# Nanobody design against a PadR family regulator

The target was a DNA-binding PadR family transcriptional regulator from Acidobacteriota. The site comprised a helical face bearing both charged and hydrophobic side chains, together with neighbouring loops and a stretch near the C-terminus.

Target sequence: MSDEVKLSHTAAMILQAVNIGYLYGFSVMELTGLPSGTVYPALRRLERDGLIRSQWEKQSLADEELRPPRKYYKLTRTGERAIVVVLKRYPLLAKLTPASEESLSKELPA

Starting nanobody (VHH) sequence: DVQLVESGGGLVQPGGSLRLSCAASESIFRYNLMAWYRQGPGEQRELVAVIGKSGVTVYADSVKGRFTISRDNAKNMVYLLMSNLRPEDTAVYYCNRFGGGPWGQGTQVTVSS

Computed backbone of the complex, before any changes:
């Protein structure tokens, strides 16, 4: 049985962004340099295909930080397997790195 | 900055076992996929095993059934349990995010009678 994942380079970049800890759409845009009209449809397709899933932050967490709740993304088990294939196919994507550790730390759900 | 500390290597007879440990900084451990690699004498570094946050594992064919990768997300630790070791497993073993570098010093494993 083949479990080969067929992703466009753009979808692969976005999946890699989630893999390295960029869990919000705006953070994925910042890392990849891609516009919202590209990023959000790709996130929707990745979720439809079972590679990521979305979740809203708890209201209590958002209230503590004085902001609206944000939608964040996580890799599924299928998504984790897909990243292995993606990085073999596109090895330069492994060179994507966070802009700063502090910025990335504040993006992770508590 | 980024810090990776591999440990647990040593000299062992064929058929023996070792457990390698990897302490990684939080910035490295945030990567969903962590991996062990090895580099034997005169060889290129090769992938040994991968583990995701959900527990997905992938193994190189040469170690499948003998090695077990695990992780402790609370402690930012990755482990490699190596069983039934063979002389061809002799290498420096490195831990990192899947996809590579920068690299730590690694830990030497030598399997020799």
């Amino acid at each position: 049985m083949s479990d080969e994942v067929k992703l466009s380079h753009t979808a692969a970049m976005i999946l890699q962004a989630v893999n390295i800890g960029y869990l919000y759409g705006f953070s994925v845009m910042e890392l990849t340099g891609l516009p919202s009209g590209t990023v959000y449809p790709a996130l929707r397709r990745l979720e439809r295909d079972g590679l990521i899933r979305s979740q809203w932050e708890k209201q209590s967490l958002a209230d503590e930080e004085l902001r609206p709740p944000r939608k964040y993304y996580k890799l599924t088990r299928t998504g984790e397997r897909a990243i292995v294939v993606v990085l073999k196919r596109y090895p330069l994507l492994a060179k994507l790195t966070p802009a700063s550790e502090e910025s990335l730390s504040k993006e992770l759900p508590a | 900055d980024v810090q990776l500390v591999e440990s647990g290597g040593g000299l062992v007879q064929p058929g023996g076992s070792l457990r390698l440990s990897c302490a990684a900084s939080e910035s490295i451990f945030r990567y969903n996929l962590m991996a062990w690699y090895r580099q034997g004498p005169g060889e290129q570094r090769e992938l040994v095993a991968v583990i995701g946050k959900s527990g997905v594992t992938v193994y190189a064919d040469s170690v499948k059934g003998r090695f077990t990768i695990s992780r402790d997300n609370a402690k930012n630790m990755v482990y490699l349990l190596m069983s039934n070791l063979r002389p061809e497993d002799t290498a420096v073993y490195y831990c990192n995010r899947f996809g590579g570098g920068p690299w730590g010093q690694g830990t030497q494993v030598t399997v020799s009678s």

All structures and binding effects came from computation rather than experiment. Residues were numbered sequentially along each chain, not by an antibody scheme. Each candidate was made from, and compared with, the parent sequence, meaning the best design at that point.

In the starting model, binder Leu33, Val58 and Phe98 covered a hydrophobic patch formed by target Ile83, Val84 and Leu87. The binder's CDR2 loop lay against target Arg77, Glu80 and Arg81, while CDR1 reached target Glu101 and Leu104.

## CDR1 and CDR2 near target Asn19 and Glu80

The candidate carrying Phe29→Ser and Gly52→Ala was predicted to outperform the starting sequence. Binder position 29 made no stable contact in either form. At position 52, glycine had only grazed target Glu80, whereas alanine rested against it, suggesting that the added methyl group filled a small gap. The pose also shifted: binder Asn32 gained a hydrogen bond to target Asn19 and binder Leu47 met target Lys88, while binder Leu33 and Lys53 lost their contacts with Glu80. Both replacements were carried forward.

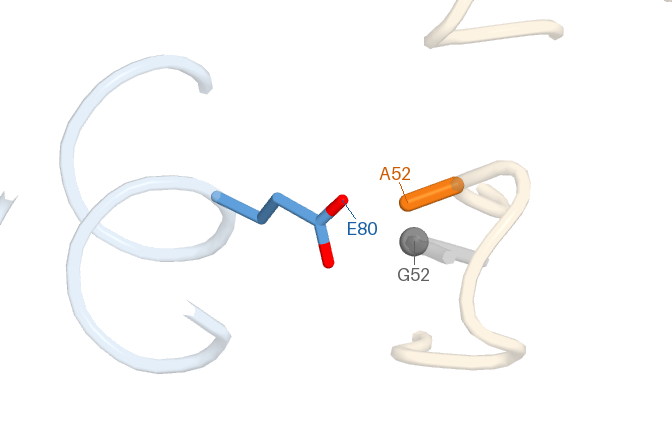
Gly52→Ala beside target Glu80, with the old side chain in gray, the new one in orange and the target in blue. Dashes in these pictures mark polar contacts in a single prediction; the text goes by what most predictions agree on, which may be fewer bonds.

Predicted affinity for the Asn32→Gly, Lys53→Thr and Ser54→Gly candidate went up. Binder Gly32 gave up the hydrogen bond to target Asn19, and Thr53 just brushed target Glu80, where lysine had made no lasting contact. Ser54 had bonded to target Arg77 and Glu80; Gly54 bonded to Glu80 through its backbone. Elsewhere, binder Arg97 gained a hydrogen bond to the backbone of target Ala94, and binder Leu33 took over from Val50 against target Val84. The flexible glycines may have let the loops settle more favourably. All three replacements entered the parent sequence.

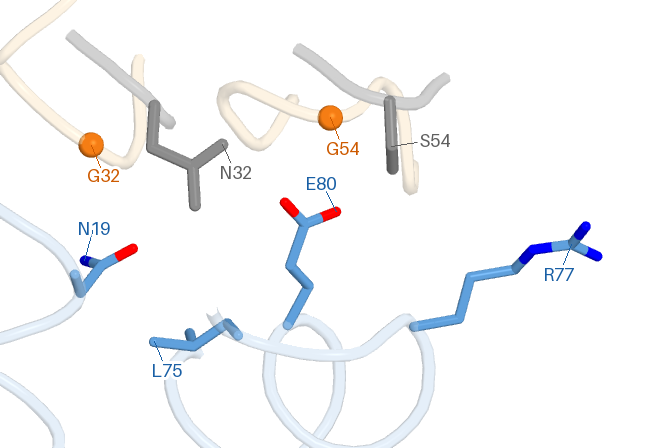
Asn32→Gly and Ser54→Gly with target Asn19, Leu75, Arg77 and Glu80.

Together, Tyr31→Phe, Gly32→Pro and Gly99→Asn made modelled binding far worse. Binder Phe31 lost tyrosine's contact with target Pro98, although Pro32 lay against target Asn19 and Ile20. Asn99 exchanged glycine's backbone hydrogen bond to target Lys95 for a bond to the Leu87 backbone and contact with Ala94. Binder Arg97 lost its bonds to the backbone of target Ala94 and Leu96, which may have outweighed the gains. The parent sequence was retained.

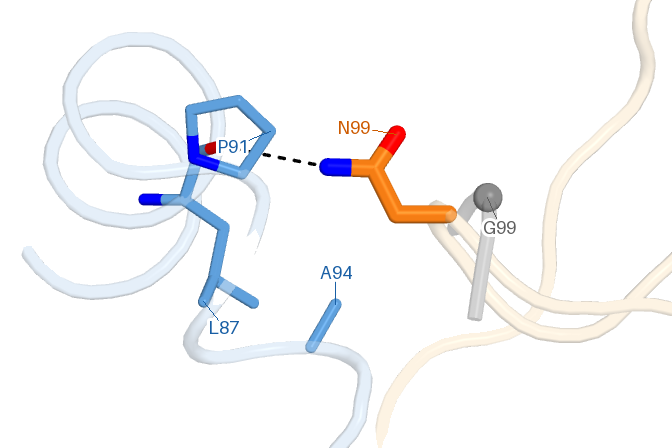
Gly99→Asn with target Leu87, Pro91 and Ala94.

According to the model, Tyr31→Val, Gly32→Trp and Thr53→Tyr severely impaired recognition of the target. No reliable pose emerged, so the new contacts were unknown. Valine may have been too short to reach target Pro98 as tyrosine had, and the new aromatic rings may have crowded target Asn19 and Glu80.

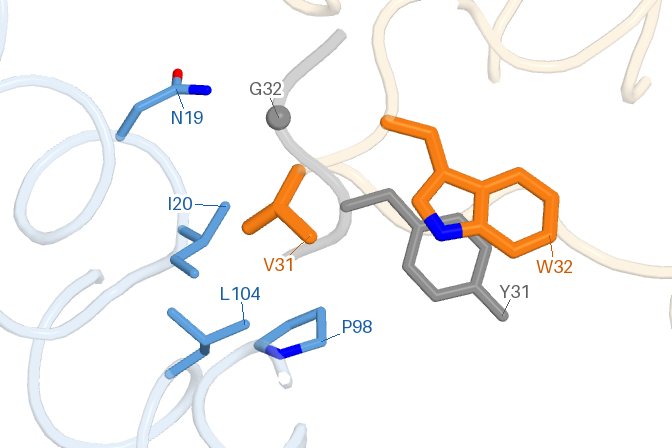
Tyr31→Val and Gly32→Trp with target Asn19, Ile20, Pro98 and Leu104.

## The hydrophobic patch and its margins

With Thr53→Tyr and Gly99→Tyr present, the binder's hold was expected to loosen greatly. The parent sequence had placed small residues here, with Thr53 near target Glu80 and the Gly99 backbone bonded to target Lys95. The candidate could not be positioned with confidence; excess bulk at either site was a plausible cause.

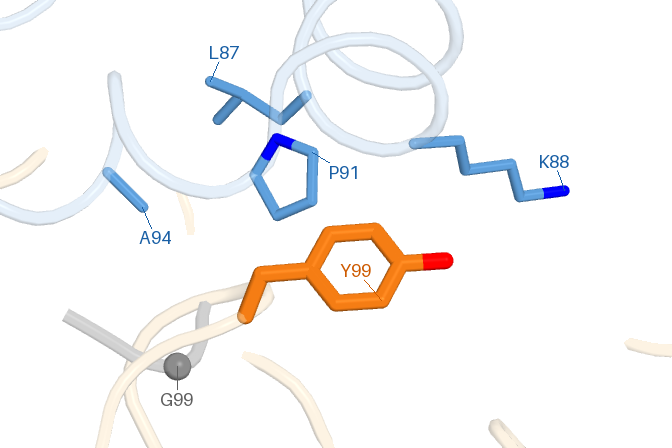
Gly99→Tyr with target Leu87, Lys88, Pro91 and Ala94.

When Leu33→Ser and Thr53→Val were assessed, the binder fell far below the parent sequence in predicted binding. Its pose was uncertain. Binder Leu33 had sat against target Ile83, Val84 and Leu87, a nonpolar surface that a short, polar serine would cover poorly. This seemed a likelier cause than exchanging the lightly engaged Thr53 for a similarly sized valine, although the two were not separated.

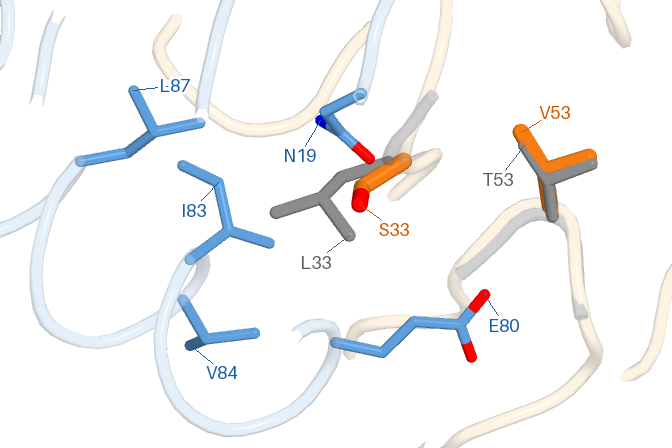
Leu33→Ser and Thr53→Val, laid onto the parent pose, with target Asn19, Glu80, Ile83, Val84 and Leu87.

Predicted affinity rose for the Gly99→Met and Gly100→Val candidate. The glycines had offered a backbone hydrogen bond to target Lys95 and slight contact around Ala94. In their place, binder Met99 lay against target Leu87 and Pro91, and Val100 against target Ala94. Binder Arg30 also gained contact with target Ala99. The new side chains probably extended hydrophobic burial onto a surface that glycine could not cover. Both replacements were carried forward.

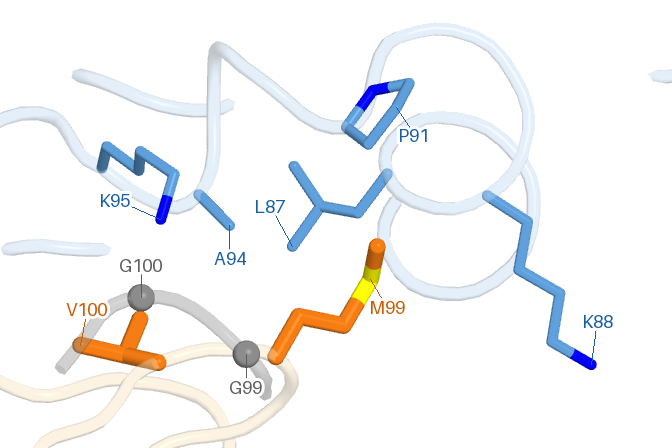
Gly99→Met and Gly100→Val with target Leu87, Lys88, Pro91, Ala94 and Lys95.

## Residues flanking the CDR1 contacts

The pair Ile28→Ser and Met34→Ala made the nanobody bind far worse in the model. Neither original residue had touched the target consistently, and the candidate had no dependable pose, so contacts did not explain the result. These hydrophobic side chains may instead have supported CDR1 from within the nanobody.

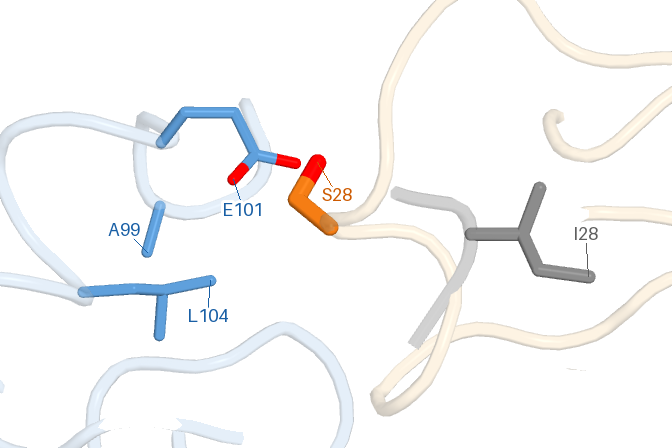
Ile28→Ser, laid onto the parent pose, with target Ala99, Glu101 and Leu104.

The model indicated that Ile28→Ser and Met34→Ala combined with Val58→Ile also greatly impaired recognition. Binder Val58 had contacted target Val84, and isoleucine preserved its hydrophobic character, but the complex again remained unresolved. The added replacement did not rescue the other two, and its own effect could not be judged.

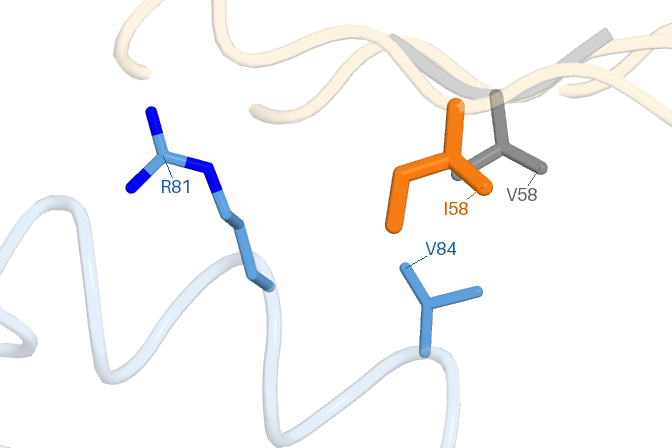
Val58→Ile with target Arg81 and Val84.

## CDR1 and CDR3 along the target's C-terminal region

Given Arg30→Glu and Arg97→His, the binder's hold was predicted to weaken sharply. Binder Arg30 had formed a salt bridge with target Glu101, bonded to the Ala99 backbone and lain along Ser100 and Leu104. Binder Arg97 had bonded to the backbone of target Ala94 and Leu96. No trustworthy pose was obtained, but glutamate would probably repel Glu101, and histidine lacks arginine's reach.

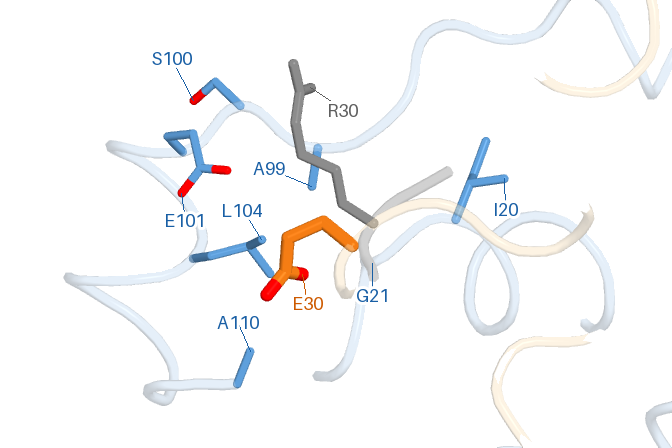
Arg30→Glu, laid onto the parent pose, with target residues including Ala99, Ser100, Glu101 and Leu104.

The candidate with Gly32→Asp and Leu33→Asn was computed to underperform the parent sequence by a wide margin. Binder Asp32 found no stable partner, and Asn33 only skimmed target Asn19, Ile83 and Leu87, whereas leucine had pressed against Ile83 and Val84. Binder Tyr31 gained contacts, but Ala52 lost its packing against target Glu80 and Arg97 its bond to target Ala94. The result was again consistent with a need for a nonpolar residue at position 33.

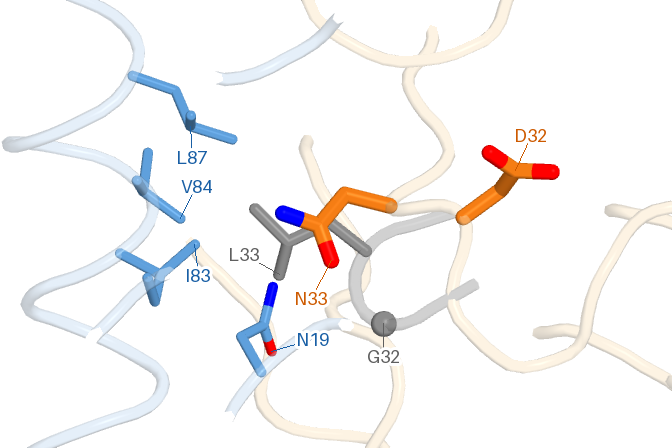
Leu33→Asn and Gly32→Asp with target Asn19, Ile83, Val84 and Leu87.

Predicted affinity for the Ser27→Ala and Met99→Tyr candidate dropped steeply. Binder Ala27 kept serine's packing and backbone hydrogen bond with target Glu101. Tyr99 still met target Leu87 but contacted Lys88 instead of Pro91, and binder Arg97 lost its bonds to target Ala94 and Leu96. These changes suggested that the rigid ring disturbed CDR3 where flexible methionine had fitted, though a contribution from Ala27 was not excluded.

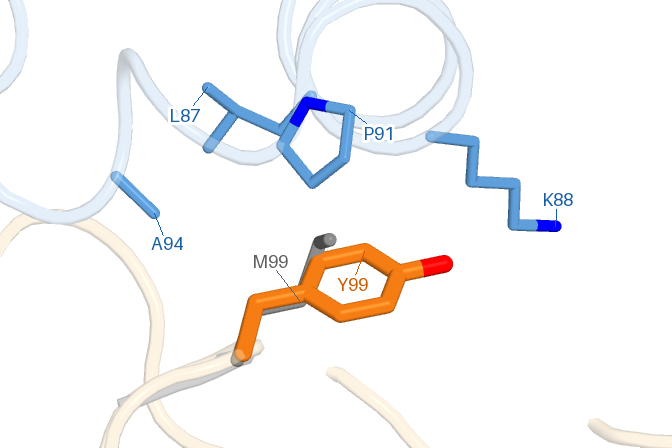
Met99→Tyr with target Leu87, Lys88, Pro91 and Ala94.

Introducing Arg30→Leu and Arg97→Val made computed binding much worse. Binder Leu30 still lay against target Ser100 and Glu101 but could form neither the salt bridge nor the hydrogen bond to Ala99. Val97 kept none of arginine's contacts with target Ala94, Leu96 and Pro98. Nonpolar contact alone appeared insufficient along this stretch of accessible backbone and negative charge.

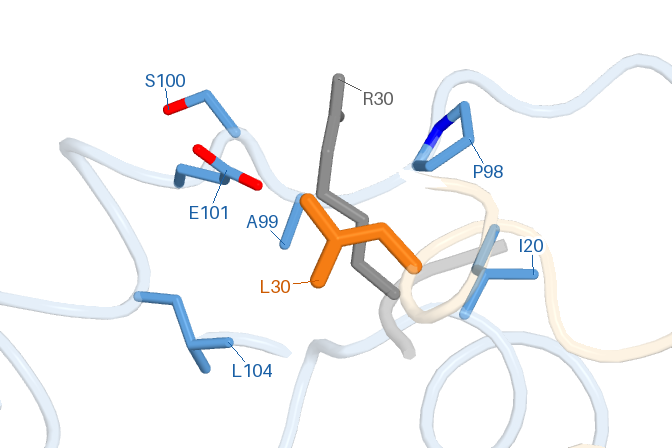
Arg30→Leu with target Ile20, Pro98, Ala99, Ser100, Glu101 and Leu104.

In the model, Arg30→Tyr and Gly32→Thr strongly impaired recognition, and no binding orientation could be assigned reliably. Tyrosine could not supply arginine's positive charge opposite target Glu101. Threonine added a branched side chain where glycine had lain near target Asn19, possibly restricting the loop. Either change could have been responsible.

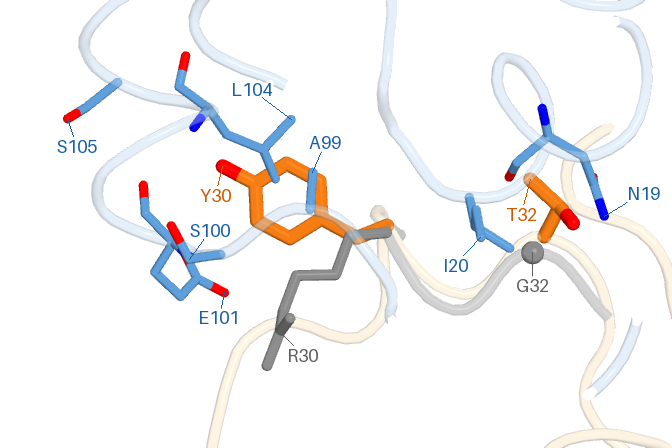
Arg30→Tyr and Gly32→Thr, laid onto the parent pose, with target residues including Asn19, Ala99, Glu101 and Leu104.

## The helical face around target Val84

With Val56→Ala and Phe98→Met in place, the binder's hold was expected to slacken greatly. Binder Val56 had nestled among target Arg77, Glu80 and Arg81, while Phe98 had covered target Val84, Leu87 and Lys88. The new pose was too uncertain to interpret. Alanine probably covered less of the charged residues' aliphatic stems, and methionine lacked the ring's broad face.

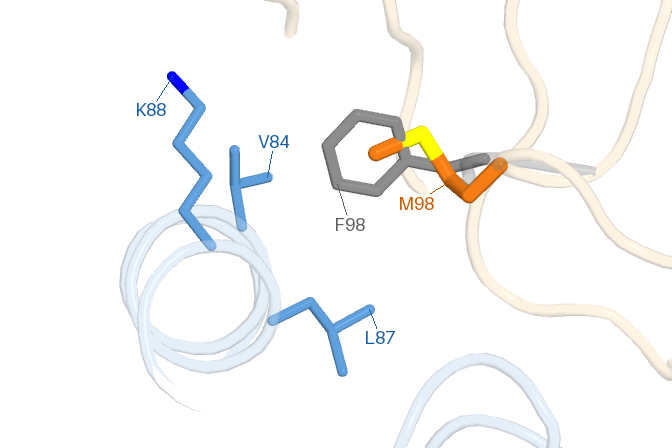
Phe98→Met, laid onto the parent pose, with target Val84, Leu87 and Lys88.

On assessment, the Leu33→Ser and Arg97→Leu candidate was predicted to perform far worse than the parent sequence. It yielded no credible pose. The replacements removed the leucine that had covered target Ile83 and Val84 and the arginine that had bonded to target Ala94 and Leu96, so both hydrophobic and polar contacts probably suffered.

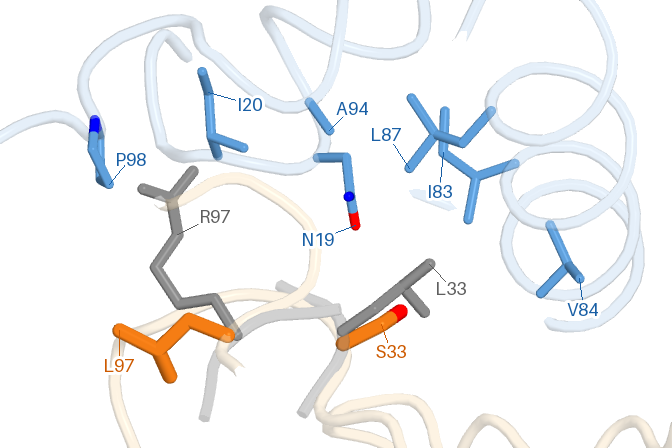
Leu33→Ser and Arg97→Leu with target residues including Ile83, Val84, Ala94 and Pro98.

## The complete interface

The best design was the candidate that introduced Gly99→Met and Gly100→Val, having inherited Phe29→Ser, Asn32→Gly, Gly52→Ala, Lys53→Thr and Ser54→Gly. Its predicted binding was far better than that of the starting nanobody, and its interface was modelled with confidence.

Final sequence: DVQLVESGGGLVQPGGSLRLSCAASESISRYGLMAWYRQGPGEQRELVAVIATGGVTVYADSVKGRFTISRDNAKNMVYLLMSNLRPEDTAVYYCNRFMVGPWGQGTQVTVSS

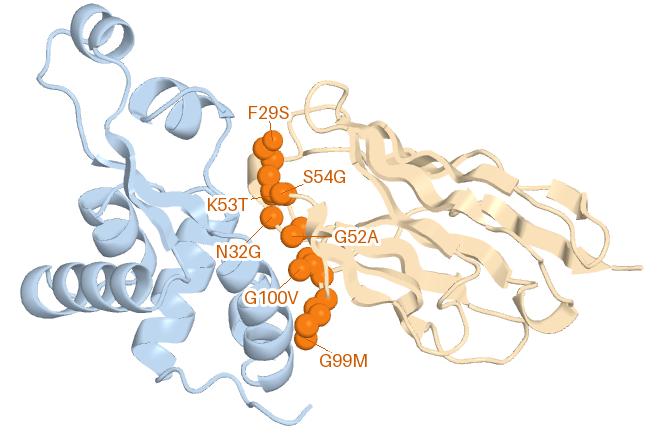
The whole final complex, with the target in pale blue, the binder in pale orange and side chains that differ from the start as orange spheres.

Because replacements were always made in groups, preferences at individual positions remained inferences. The predictions favoured hydrophobic binder residues over target Ile83, Val84 and Leu87, supplied by Leu33, Val58 and Phe98, with Met99 and Val100 extending the cover to target Pro91 and Ala94. They also favoured arginine at binder positions 30 and 97, to pair with target Glu101 and bond to the target backbone at Ala94, Leu96 and Ala99. Compact binder residues suited the remaining surface: Ala52, Gly54 and Val56 near target Glu80, and Gly32 near target Asn19.

The predictions disfavoured candidates that made binder position 33 polar, removed either arginine, placed bulky rings at positions 32, 53 or 99, or trimmed Val56 and Phe98 together. They also argued against shrinking binder Ile28 and Met34 together, even though neither made steady contact with the target.